# Substitutions in a minibinder against alanine acetyltransferase

The target was an alanine acetyltransferase from the Terrabacteria group.

Target sequence: MLMQGQAVYTRILLHSDAEALWRLKTENRGFFQPFEPVQDEASYTREAVKEYISHSLAEQEQGGSFSFGIFTPDDELIGRVRLSCIVRGAWQNANLGYMLAERWNGRGLMTEAVGLTLKFAFEHANLHRVQAGIMPHNLGSQRVAEKNGMRFEGLAERYLRIAGVWEDHRIYAITAEEWRERRSAAG

Starting binder sequence: MSEEERKKELKEEIADLAEDIEIVYRMIFREYRNDPDMREALEILEKEVLKITKGLYEIIEEL

The two are predicted to dock like this:
């Protein structure tokens, strides 16, 4: 599940990544908090991070999610990208979520990481559709989705509880057919 | 040493082994991730590392 890019690579988070993930979460807490579900203080411990990784690996084995780290060529963990709520059968859909450490923003790294994750989703995970819910004021994440060919489908009112409030989200999506057309057009 | 102390020590040794296996995998990956001839071998190794570490952590849960 390794996806090699030009400036970053992605791979599944492992138990040995717990310390790096803990640092990513704690050092960027203020930057991430406005864009994520409510987190209590217990969630910022090393033990909670170890539990998160163990749970993510168990879900991945069952095909319910894929939790990737975003890494520099020097193996620094700088962000996360996740496919979750995977439903098979007639839907074949995953939800996409992503975040990057504040100091690494503005360099095209998240756009590349999301592109690698979409390639995994359609070529390796055999999904039909990937969607992302993005808050209206999160212009950076919306641009990342658009640059990867995800279409705006509508406003989902009070879609998720973020930082204690049920927030509207803009729904972006891309299908396997659209992804293959983009890949063919790019050459 | 009590049975509880022996179990705790065994759990710690199993967790250390699981992390060491992952660390060695990451070292191999770092060395060969840009080598197209090694791509299939790295994918196989990833799968096997995930299987064995899962088994080790399942043993920890039973103890």
């Amino acid at each position: 599940m390794l996806m090699q890019g030009q400036a970053v690579y992605t791979r599944i988070l492992l138990h040995s990544d717990a310390e790096a993930l803990w640092r990513l979460k704690t050092e960027n807490r203020g930057f991430f908090q406005p864009f994520e579900p409510v987190q209590d203080e217990a969630s910022y411990t090393r033990e909670a991070v170890k539990e998160y990784i163990s749970h993510s690996l168990a879900e991945q084995e069952q095909g319910g999610s894929f939790s990737f780290g975003i890494f520099t060529p020097d193996d620094e963990l700088i962000g996360r990208v996740r496919l979750s709520c995977i439903v098979r059968g007639a839907w074949q859909n995953a939800n996409l979520g992503y975040m990057l450490a504040e100091r690494w923003n503005g360099r095209g790294l998240m756009t590349e990481a999301v592109g690698l994750t979409l390639k995994f989703a359609f070529e390796h995970a055999n999904l039909h559709r990937v969607q992302a819910g993005i808050m209206p004021h999160n212009l950076g994440s919306q641009r990342v989705a658009e640059k990867n060919g995800m279409r705006f489908e509508g406003l989902a009112e009070r879609y998720l509880r973020i930082a204690g409030v049920w927030e509207d989200h803009r729904i972006y999506a891309i299908t396997a057919e659209e992804w293959r057309e983009r890949r063919s057009a790019a050459g | 040493m009590s049975e509880e102390e022996r179990k705790k020590e065994l759990k710690e040794e199993i967790a250390d082994l699981a992390e060491d296996i992952e660390i060695v995998y990451r070292m191999i990956f770092r060395e060969y991730r840009n080598d197209p001839d090694m791509r299939e071998a790295l994918e196989i190794l990833e799968k096997e590392v995930l299987k064995i570490t899962k088994g080790l952590y399942e043993i920890i849960e039973e103890l």

All structures and binding effects described here were predicted by computation, not measured.

## Aspartate in place of Ile23

With aspartate in place of the binder's Ile23, the variant was expected to bind more weakly than the template (the best design so far, here the starting one). Ile23, in the first helix, only grazed the target's Ser16, and the variant could not be placed reliably on the target. So marginal a contact hardly explained the loss. Aspartate is charged and a poor helix former, so it may have unsettled the binder itself.

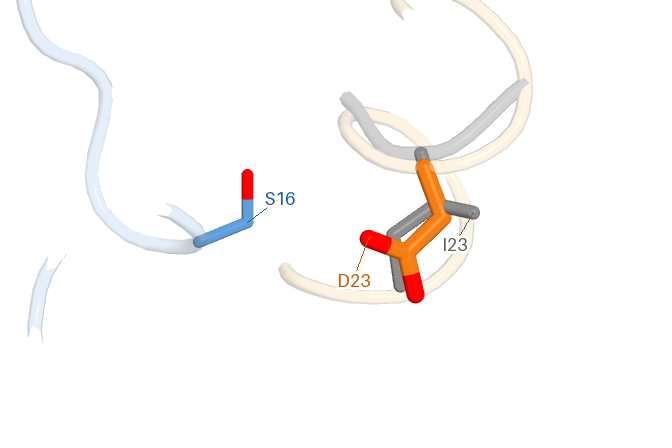
Aspartate in place of Ile23 near the target's Ser16, with the old side chain in gray, the new one in orange and target residues in blue. These views use one predicted model apiece and draw its polar contacts as dashes; the description keeps to bonds found in a majority of the models.

## Proline in place of Glu22

Proline in place of Glu22 left the predicted advantage with the template. From the first helix, Glu22 lay against the target's Leu14, His15 and Ser16 and hydrogen-bonded to both the backbone and side chains of the last two. The variant's position was uncertain, but proline cannot reproduce those bonds and tends to kink helices.

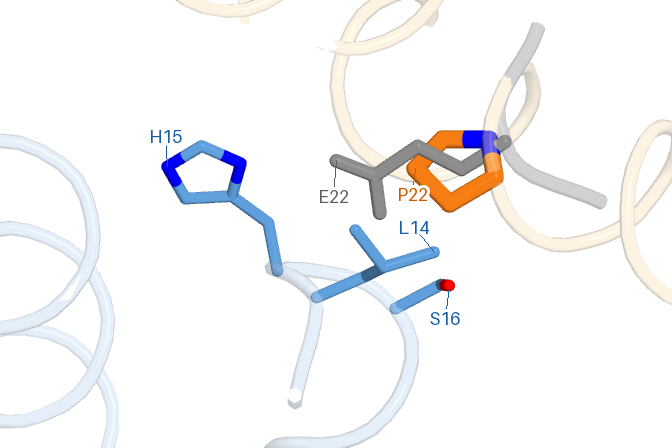
Proline in place of Glu22, overlaid on the template's pose, with the target's Leu14, His15 and Ser16.

## Arginine in place of Glu22, leucine in place of Glu46

With arginine in place of Glu22 and leucine in place of Glu46, the modelled hold on the target was looser than the template's. No dependable binding arrangement emerged. Arginine put a hydrogen-bond donor where Glu22 had been an acceptor, while leucine could not make the bond that Glu46, in the second helix, formed with the backbone of the target's Met1. Either substitution could have been responsible.

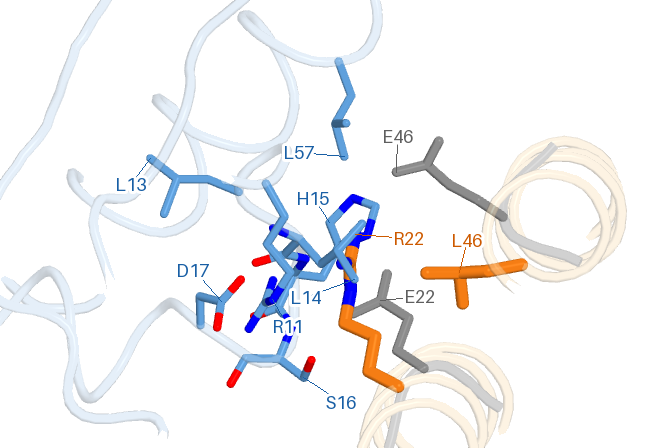
Arginine in place of Glu22 and leucine in place of Glu46, overlaid on the template's pose, with target residues including Leu14, His15, Ser16 and Asp17.

## Leucine in place of Tyr57

Carrying leucine in place of Tyr57, the binder underperformed the template in the predictions. Tyr57, in the second helix, rested against the target's His15. Leucine's contacts could not be established, but a flat aromatic ring plausibly met the histidine better than a shorter, branched side chain could.

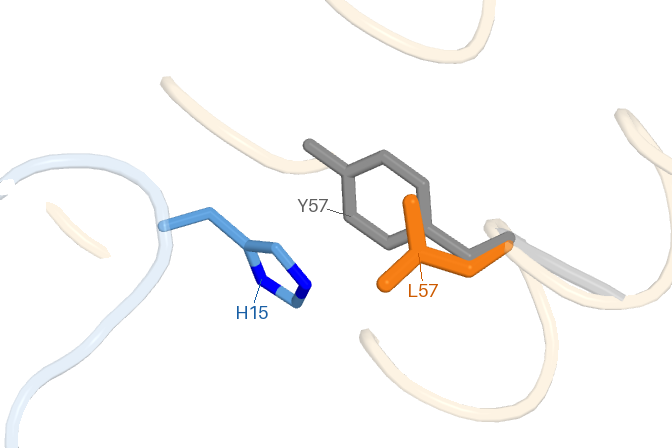
Leucine in place of Tyr57, overlaid on the template's pose, with the target's His15.

## Glutamine in place of Glu46

Glutamine in place of Glu46 was expected to give weaker binding than the template. Glu46 both touched the target's Met1 and hydrogen-bonded to its backbone, whereas the variant had no clear placement. Glutamine is nearly the same size but neutral, which suggested that the negative charge mattered, perhaps through attraction to the amino end of the target chain.

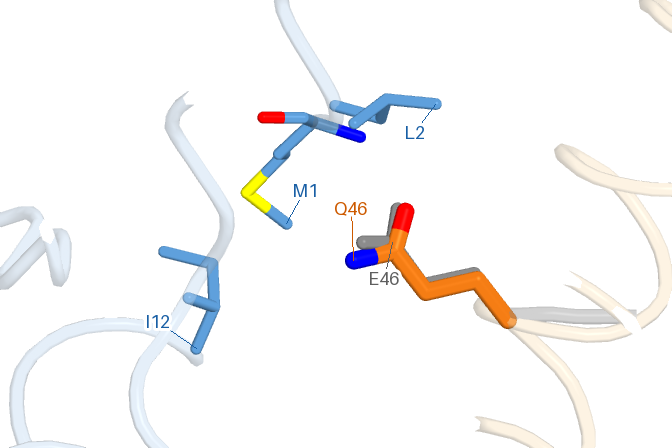
Glutamine in place of Glu46, overlaid on the template's pose, with the target's Met1, Leu2 and Ile12.

## Glutamine in place of Tyr57

For glutamine in place of Tyr57, the computed binding comparison favored the template. Where this variant sat remained unresolved. With both a polar and a nonpolar replacement falling short, the likeliest reading was that the target's His15 was better served by the ring.

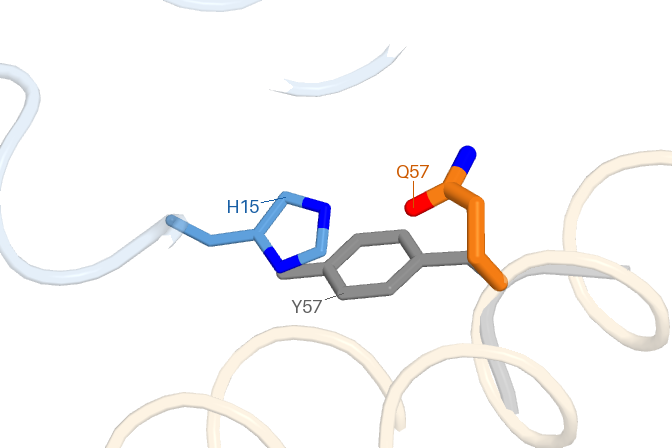
Glutamine in place of Tyr57, overlaid on the template's pose, with the target's His15.

## Tyrosine in place of Phe29

Judged against the template, tyrosine in place of Phe29 loosened the predicted hold. Phe29, in the first helix, packed against the target's Leu2 and Tyr9. The variant gave no trustworthy model of the complex. Tyrosine adds only a hydroxyl, so extra length or polarity may have been unwelcome on this largely nonpolar patch.

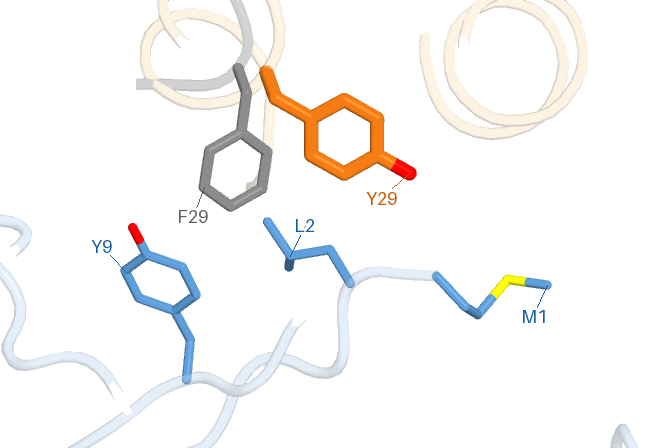
Tyrosine in place of Phe29, with the target's Met1, Leu2 and Tyr9.

## Lysine in place of Asn34

With lysine in place of Asn34, the binder was predicted to outperform the template. Asn34, in the loop between the helices, scarcely reached the target's Gln4, but the longer lysine packed against it.

Other contacts shifted too. The binder's Glu19 met the target's His15, and its Arg26 gained a salt bridge to Asp17. The binder's Arg33 picked up Leu2 while giving up its packing on Pro73 and its salt bridge to Asp75. The benefit may therefore have come partly from this wider adjustment. The variant became the template.

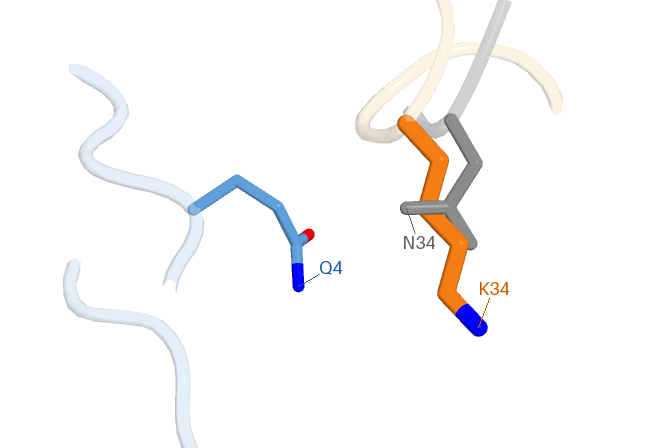
Lysine in place of Asn34, with the target's Gln4.

## Alanine in place of Arg26

One would expect the variant with alanine in place of Arg26 to bind far more weakly than the template. From the first helix, Arg26 packed against the target's Arg11 and Leu14, hydrogen-bonded to Ser16 and paired with Asp17. The variant could not be positioned with confidence. Alanine has neither the reach nor the charge for those interactions, which apparently outweighed any relief from removing a positive charge near Arg11.

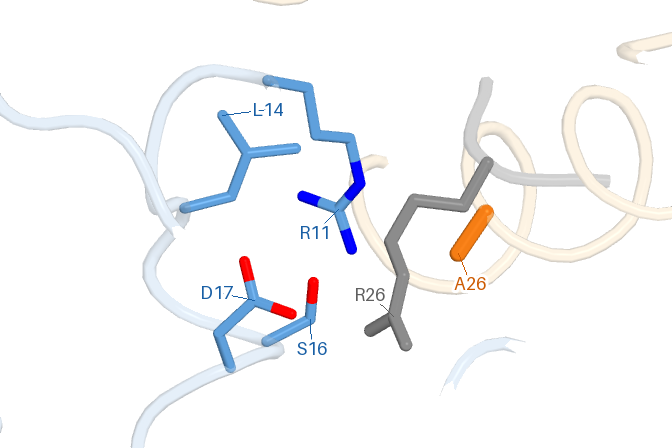
Alanine in place of Arg26, with the target's Arg11, Leu14, Ser16 and Asp17.

## Lysine in place of Glu22, tyrosine in place of Arg33

Lysine in place of Glu22, together with tyrosine in place of Arg33, gave the template a large predicted advantage. The variant's binding geometry was undetermined. Lysine reversed the charge facing the target's His15 and Ser16. Tyrosine replaced a flexible loop arginine that had contacted the target's Leu2 and Tyr9 and hydrogen-bonded to Gln4 and the Pro73 backbone. The loss could not be assigned to either substitution alone.

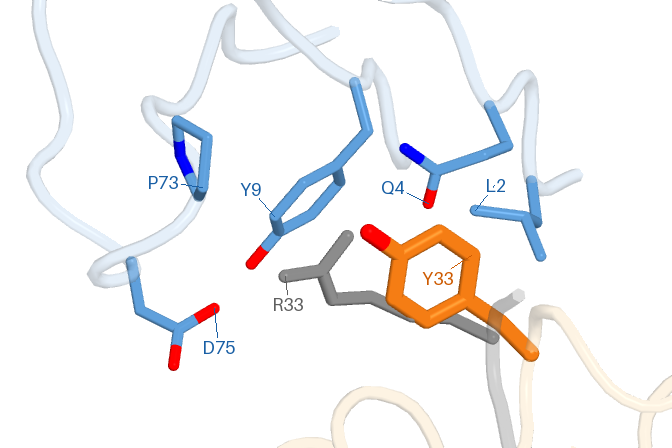
Tyrosine in place of Arg33, overlaid on the template's pose, with the target's Leu2, Gln4, Tyr9, Pro73 and Asp75.

## Lysine in place of Arg26

With lysine in place of Arg26, the modelled hold was firmer than the template's. Lysine kept the salt bridge to the target's Asp17, a hydrogen bond to Ser16 and the packing against Arg11, still close to that like charge. It lost the Leu14 contact and the bond to the Ser16 backbone, so the contacts did not explain the gain. Possibly its smaller charged tip fitted more easily beside Arg11. This variant, carrying Lys26 and Lys34, became the template.

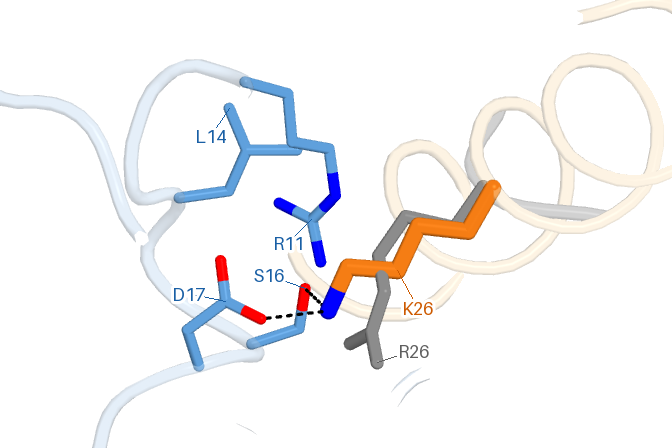
Lysine in place of Arg26, with the target's Arg11, Leu14, Ser16 and Asp17.

## Tyrosine in place of Phe29, with Lys26 and Lys34 present

In this background, tyrosine in place of Phe29 left the binder underperforming the template in predicted binding. Both rings packed against the target's Leu2, Tyr9 and Arg11, so no lost contact accounted for the result. The hydroxyl gained no hydrogen bond to the target and may have been costly to shield from water.

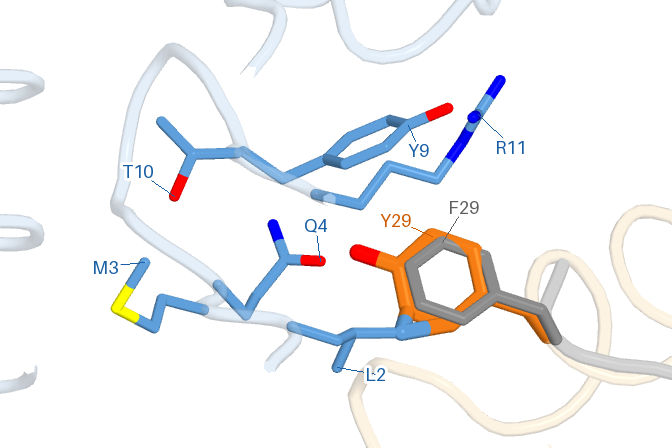
Tyrosine in place of Phe29, with target residues including Leu2, Tyr9 and Arg11.

## Glutamate in place of Lys26

Glutamate in place of Lys26 was expected to weaken binding greatly relative to the template. No reliable complex was obtained. The substitution put a negative charge where lysine had paired with the target's Asp17. Taken with the alanine result, this suggested that position 26 needed a long, positive side chain, despite the target's neighboring Arg11.

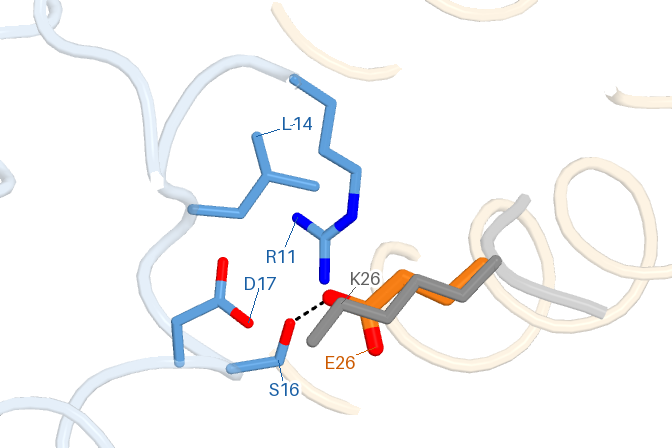
Glutamate in place of Lys26, with the target's Arg11, Leu14, Ser16 and Asp17.

## Phenylalanine in place of Ile23

Phenylalanine in place of Ile23 roughly tied with the template in predicted binding. Isoleucine had just brushed the target's Ser16, and phenylalanine made no consistent target contact. The binder's Lys26 also stopped packing against the target's Arg11. Position 23 thus seemed peripheral, tolerating another nonpolar residue though not aspartate. The template kept Ile23.

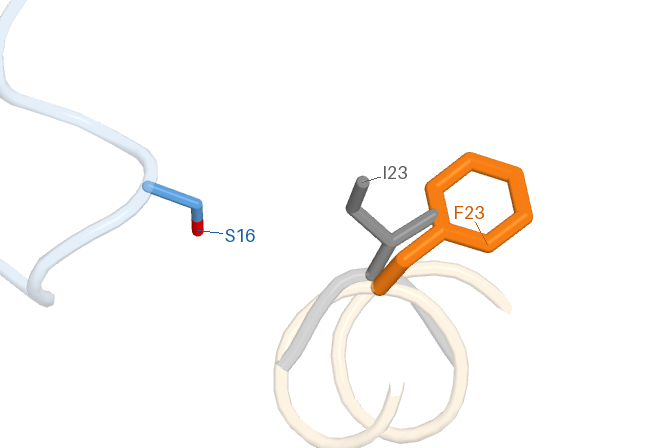
Phenylalanine in place of Ile23, with the target's Ser16.

## Isoleucine in place of Glu19, valine in place of Phe29

With isoleucine in place of Glu19 and valine in place of Phe29, the predicted hold was far firmer than the template's. Both positions lay in the first helix. Glu19 had packed only against the target's Ser16 in this template, whereas isoleucine covered His15 as well. Valine kept the contact with the target's Leu2 but no longer reached Tyr9 or Arg11.

Isoleucine may have supplied a better nonpolar surface, and the smaller valine may have let the helix settle more comfortably. Neither was tested alone, so the gain belonged to the pair, and both were carried forward.

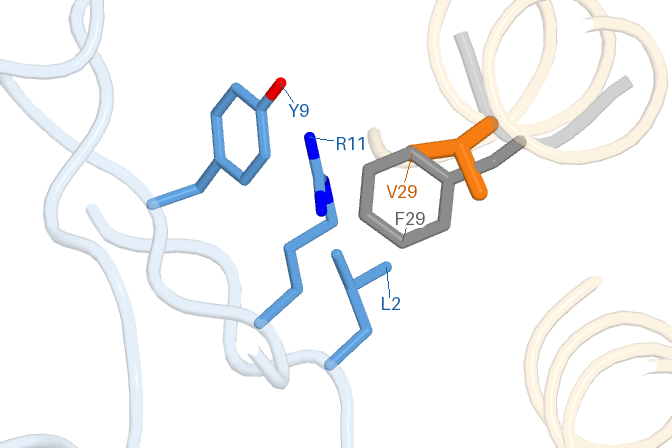
Valine in place of Phe29, with the target's Leu2, Tyr9 and Arg11.

## The resulting design

That variant was the best overall, carrying Ile19, Lys26, Val29 and Lys34. It was predicted to bind far better than the starting design, with a confidently modelled interface.

Final binder sequence: MSEEERKKELKEEIADLAIDIEIVYKMIVREYRKDPDMREALEILEKEVLKITKGLYEIIEEL

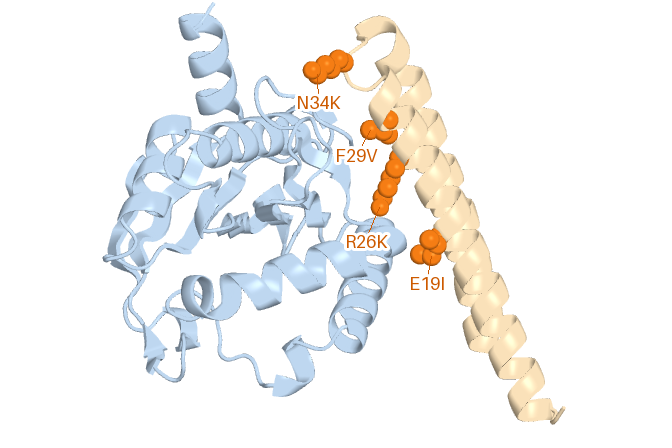
The whole final complex, with the target in pale blue, the binder in pale orange and side chains that differ from the start as orange spheres.

## What the target wanted from a binder

The predictions favored a polar core directed at the target's Leu14 to Asp17: glutamate at binder position 22 to hydrogen-bond with His15 and Ser16, and a positive residue at 26, lysine in preference to arginine, to pair with Asp17. They also favored the ring of Tyr57 against His15, the charged Glu46 at Met1, and a lysine at 34 long enough to reach Gln4. Nonpolar Ile19 against His15 and Ser16 and compact Val29 against Leu2 were favored as a pair.

The binder's Arg33 contacted the target's Gln4, Tyr9 and Pro73, Tyr25 lay against Leu14, and Arg30 and Lys54 formed salt bridges to Asp75 and Glu61, respectively. None of these binder residues was varied on its own.

The predictions argued most strongly against alanine or glutamate at 26 and against combining Lys22 with Tyr33. They also disfavored proline at 22, Arg22 combined with Leu46, aspartate at 23, tyrosine at 29, glutamine at 46, and leucine or glutamine at 57.